# Antibody variants against an HMA domain

The antibody Fv examined here covers a surface of an HMA domain-containing protein where a helical face meets neighbouring strands and loops. Acidic side chains lie there among small residues such as glycine and alanine. No binding is measured: all structures and outcomes are computed predictions.

Target sequence: MTVTTYRVEGMTCGHCVSSVTSEVSKIEGVTGVNVDLTAKLVTVTSGAALDDTAVGAAVDEAGYELAGRVEARDDDAAGAEKAGACCGSGGCS

Starting Fv: VH: QVQLVQSGAEVKKPGASVKVSCKASGYDFSWSFLHWVRQAPGQGLEWMGYIFHSTGAAKYNEKFKGKATMTSDTSASTAYMELSSLRSDDTAVYYCARLARNPELGTYWGQGTTVTVSS VL: DIVMTQSPSTLSASVGDRVTITCKASQSIDTRLAWYQQKPGKAPKLLISDATSLQSGVPSRFSGSGSGTEFTLTISSLQPDDFATYFCQQQDPSNPTFGQGTKLEIK

Binder residues are prefixed HC (heavy chain) or LC (light chain), and unprefixed residues belong to the target. Numbering is sequential along each chain and follows no antibody scheme. Each mutant is made from, and compared with, the incumbent, the best design so far.

## 1. HC F52N

HC F52, in CDR-H2, rests against the helical residues D52, T53 and G56. I read its replacement by asparagine as a large loss for predicted binding. The mutant cannot be placed reliably on the target, but a small polar amide is probably a poor substitute for a ring covering the helix.

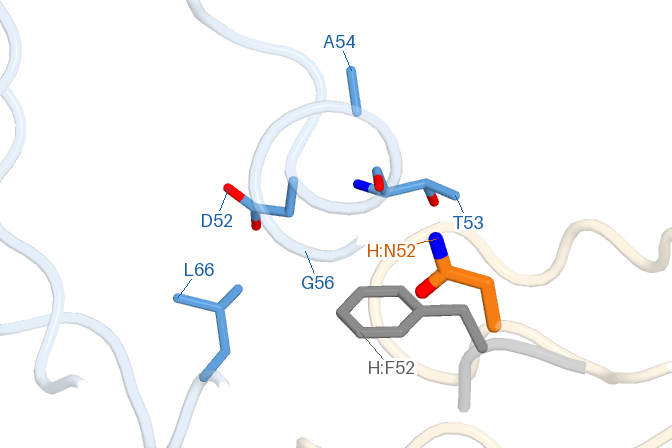
HC F52N overlaid on the incumbent's pose near D52, T53 and G56, with the old side chain gray, the new one orange and target residues blue. In every panel, a dashed line is a polar contact in that particular model; the discussion ignores those that don't recur across predictions.

## 2. LC P93S

LC P93, in CDR-L3, lies against D60 and E61. Serine here seems to hurt predicted binding. Its contacts are uncertain, though it may lack the nonpolar surface that proline offers the helix.

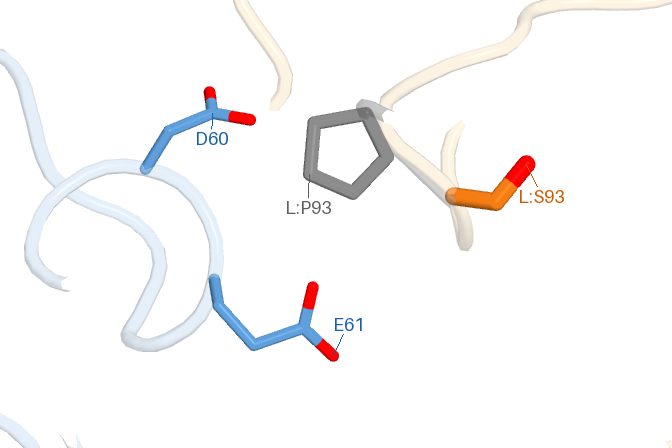
LC P93S beside target D60 and E61.

## 3. HC D28N

HC D28, in CDR-H1, only grazes the strand residue A67. Asparagine raises predicted affinity, and this mutant becomes the incumbent. HC N28 sits against A67 and hydrogen-bonds to its backbone, plausibly because an amide can donate a hydrogen bond where a carboxylate cannot. Removing negative charge near an acidic surface may also help.

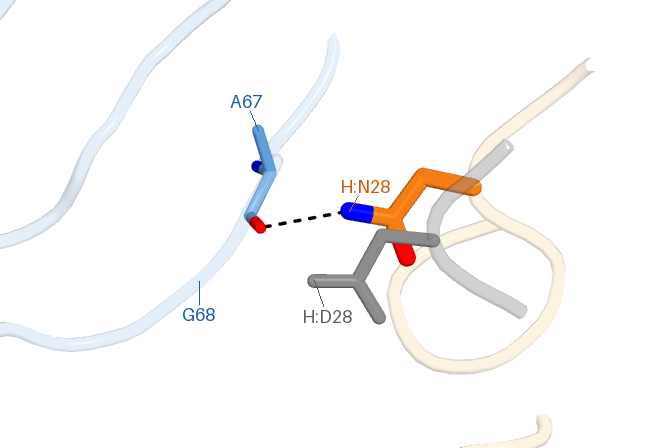
HC D28N beside target A67 and G68.

## 4. HC R98K + LC P93L

HC R98, in CDR-H3, forms a salt bridge with E65, while LC P93 touches D60 and E61. Together, the mutations strengthen modelled binding, and both are carried forward. Lysine keeps the bridge and leucine contacts A57 and D60, although HC F33 loses its packing against D60 and HC E104 against T12. Leucine may cover the helix better, but neither mutation is tested alone.

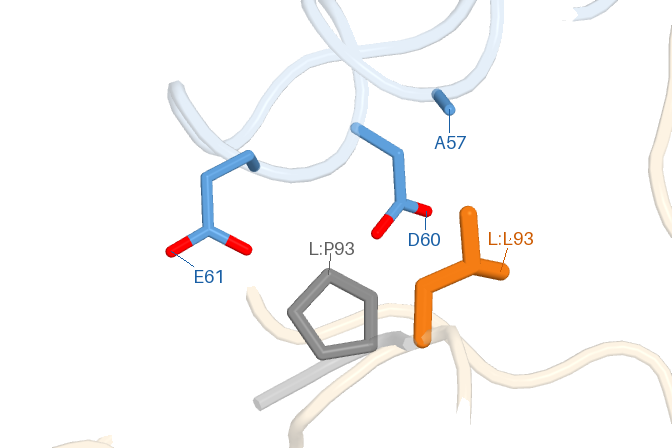
LC P93L beside target A57, D60 and E61.

## 5. HC N28D + LC Q55R

HC N28 bonds to the A67 backbone, whereas LC Q55, in CDR-L2, has no lasting contact with the target. The pair amounts to a loss for predicted binding. LC R55 likewise makes no stable contact, and HC D28 merely brushes A67. The missing hydrogen bond is the likely cause, given mutant 3.

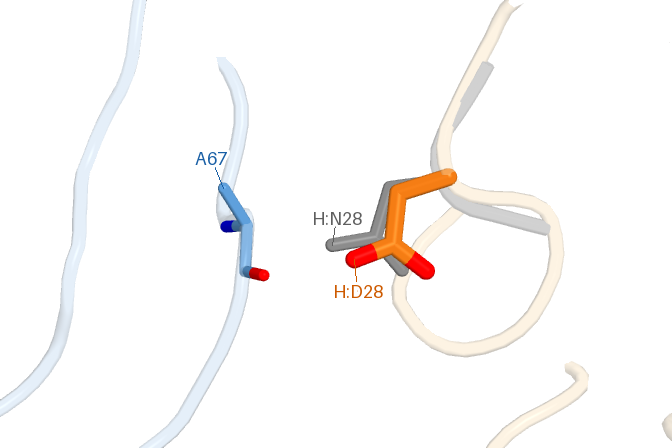
HC N28D beside target A67.

## 6. HC N28D + HC F52Y

In the incumbent, HC N28 holds A67 and HC F52 lies on D52 and T53. These mutations appear to hurt predicted binding badly. The A67 bond disappears, tyrosine retains only T53, and LC R32 loses a hydrogen bond to the E61 backbone, while HC T55 picks up D52. The added hydroxyl may fit poorly, but its effect cannot be separated from that of HC N28D.

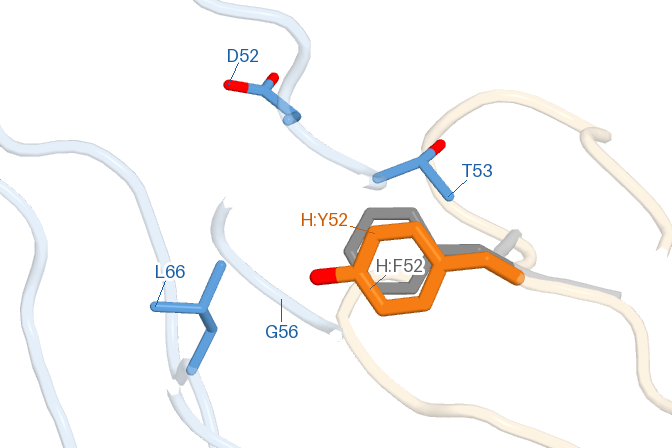
HC F52Y beside target D52, T53, G56 and L66.

## 7. HC W31F + HC L105N

HC W31, in CDR-H1, spans D52 and the strand from L66 to R69. HC L105, in CDR-H3, sits among E9, G10, Y64 and E65. Predicted target engagement is greatly reduced relative to the incumbent. Phenylalanine misses A67, asparagine only skims its neighbours, and LC L93 leaves A57 and D60, although HC F52 gains L66. Both mutations remove nonpolar surface, so either could be responsible.

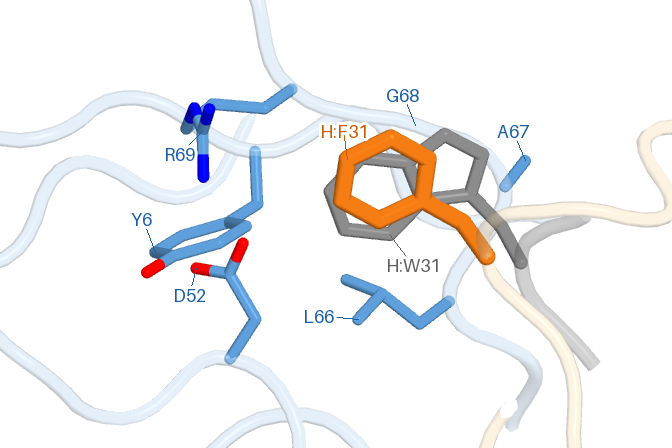
HC W31F beside target Y6, D52 and L66 to R69.

## 8. HC K98R + HC A100K

HC K98 pairs with E65, which HC A100, also in CDR-H3, scarcely reaches. This combination raises predicted affinity and becomes the incumbent. The restored arginine keeps its bridge, while HC K100 lies against E65 and forms salt bridges with both D60 and E65. HC F52 regains G56, and HC L105 gives up E65. Extra positive charge between these carboxylates is a plausible explanation, though arginine may contribute.

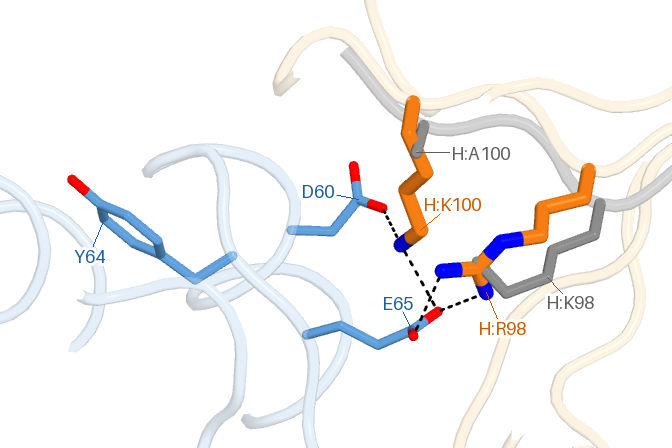
HC K98R + HC A100K beside target D60, Y64 and E65.

## 9. HC R98I + LC L93Y

HC R98 bridges to E65, and LC L93 covers A57 and D60. I take this mutant as a major loss for computed binding. Isoleucine finds no stable partner, and HC K100 also loses its bridge to E65. Tyrosine touches A57, D60 and E61, HC L105 regains E65, and HC W31 loses a contact with Y6. The loss of charge pairing at E65 probably matters, although tyrosine's bulk may too.

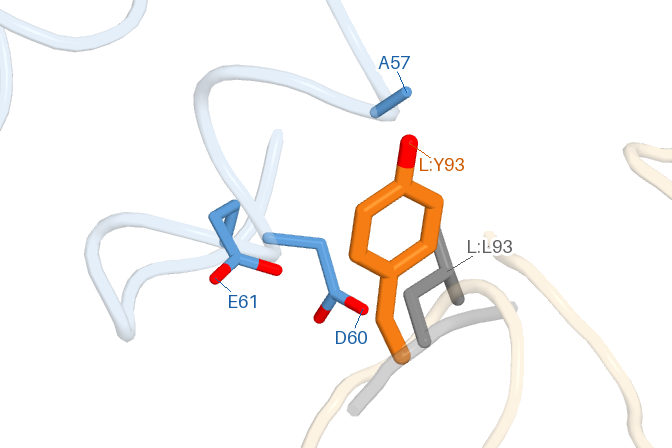
LC L93Y beside target A57, D60 and E61.

## 10. HC F52N + HC L105N

HC F52 covers D52, T53 and G56, and HC L105 covers E9, G10 and Y64. Asparagine at both seems to damage predicted binding severely. No dependable arrangement of the complex emerges, as with HC F52N alone, so the share due to HC L105N is unknown.

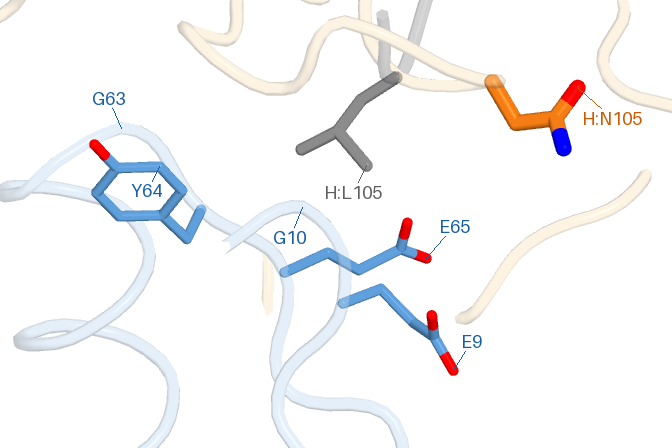
HC L105N beside target E9, G10, Y64 and E65.

## 11. HC T55I + HC R101G

HC T55, in CDR-H2, hydrogen-bonds to T53, and HC R101, in CDR-H3, to the E61 backbone. Modelled engagement falls far below the incumbent's. The placement is too uncertain for contacts to be read. Both mutations remove hydrogen-bonding side chains, and glycine may also loosen the loop.

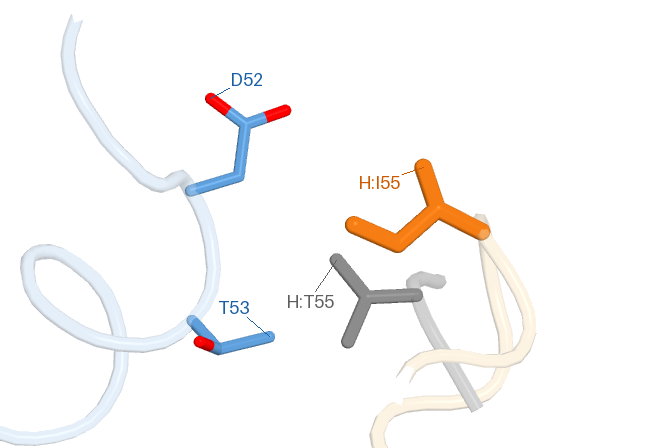
HC T55I beside target D52 and T53.

## 12. HC L105K

HC L105 nestles against E9, G10 and Y64. Lysine sharply lowers predicted affinity. It keeps only G10, while HC N102 loses its bond to the G10 backbone and HC W31 leaves Y6. Despite the nearby acids, this site seems to need a branched nonpolar side chain more than a charge.

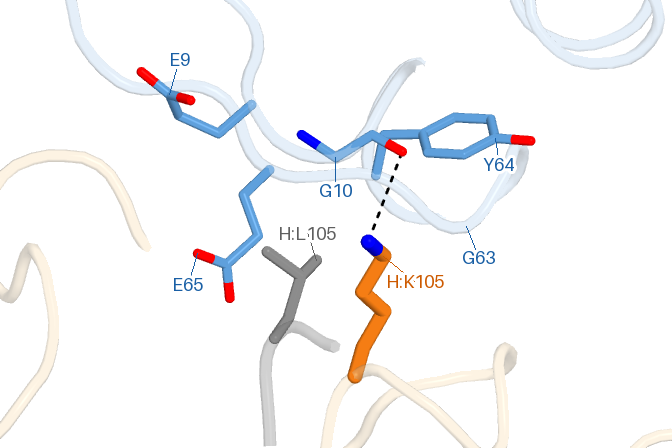
HC L105K beside target E9, G10, Y64 and E65.

## 13. HC N28D + HC N102S

Both asparagines bond to target backbone, HC N28 at A67 and HC N102, in CDR-H3, at G10 and G63. To my reading, the pair is a large loss for predicted binding. Aspartate only grazes E65 and A67, and serine hardly reaches G63. Packing also lapses between HC W31 and Y6, HC K100 and E65, and HC L105 and E9, though LC R32 gains a salt bridge with E23. The backbone bonds may help hold these loops in place.

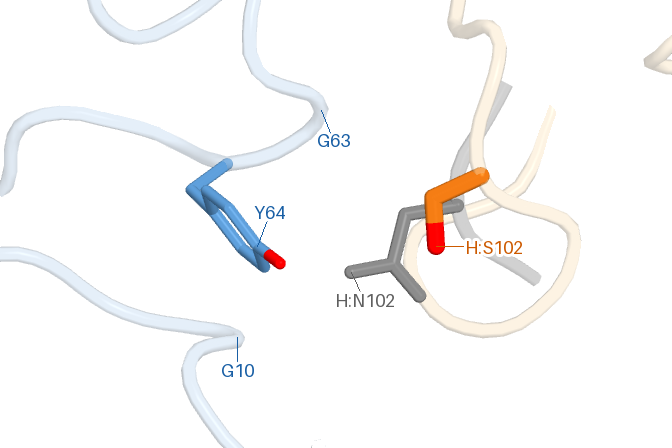
HC N102S beside target G10, G63 and Y64.

## 14. HC N28H + LC R32K

HC N28 bonds to A67, and LC R32, in CDR-L1, forms a salt bridge with E61. The mutations seem to weaken predicted binding. Lysine preserves the bridge, histidine touches A67 without the hydrogen bond, and HC W31 loses Y6. The missing bond is a reasonable suspect, but its effect is not isolated.

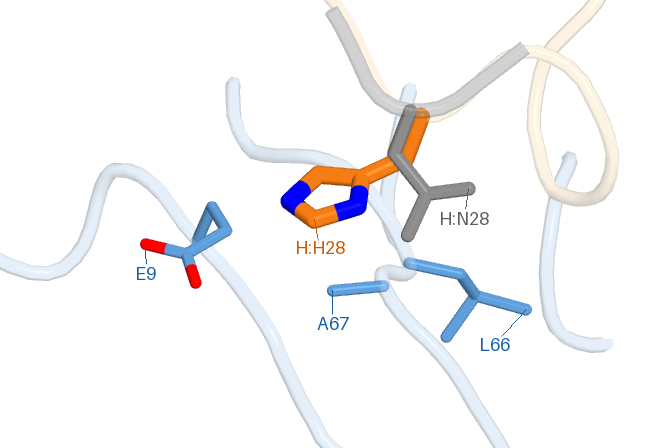
HC N28H beside target E9, L66 and A67.

## 15. HC R101D + LC D92E

HC R101 bonds to the E61 backbone, while LC D92, in CDR-L3, sits near the like charge of E61. Computed engagement is reduced relative to the incumbent. HC D101 only brushes G63, LC E92 scarcely meets E61, and HC W31 loses Y6. New contacts of HC S32 with E65, HC F33 with D60 and HC K100 with the Y64 backbone apparently fail to compensate. Reversing a positive charge beside this acidic surface is probably unfavourable.

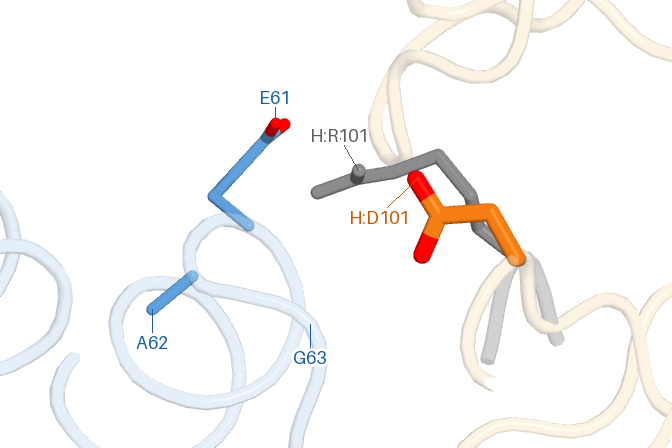
HC R101D beside target E61, A62 and G63.

## What the predictions favour

The best design overall is mutant 8, which differs from the start by HC D28N + HC A100K + LC P93L. It is predicted to bind far better than the start, and its interface is modelled with confidence.

Final Fv: VH: QVQLVQSGAEVKKPGASVKVSCKASGYNFSWSFLHWVRQAPGQGLEWMGYIFHSTGAAKYNEKFKGKATMTSDTSASTAYMELSSLRSDDTAVYYCARLKRNPELGTYWGQGTTVTVSS VL: DIVMTQSPSTLSASVGDRVTITCKASQSIDTRLAWYQQKPGKAPKLLISDATSLQSGVPSRFSGSGSGTEFTLTISSLQPDDFATYFCQQQDLSNPTFGQGTKLEIK

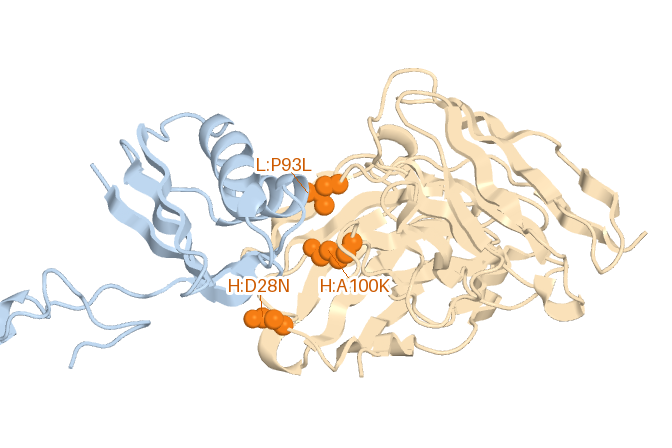
The final complex, with the target pale blue, the binder pale orange and the side chains that differ from the start as orange spheres.

The predictions favour nonpolar cover over the helix and strands: phenylalanine at HC 52 and leucine at HC 105, each supported by a single mutation, and, on paired evidence only, tryptophan at HC 31 and leucine at LC 93. Around these, they favour positive side chains facing the target's acids, with HC R98 and HC K100 at E65, HC K100 also at D60, and LC R32 at E61. Hydrogen bonds complete the interface, from HC N28, HC R101 and HC N102 to target backbone and from HC T55 to T53.

The same predictions argue against acidic residues at HC 28 or HC 101, against leaving E65 unpaired, and against trading nonpolar packing residues for polar ones. Added positive charge appears useful where it reaches a carboxylate without replacing a side chain that packs.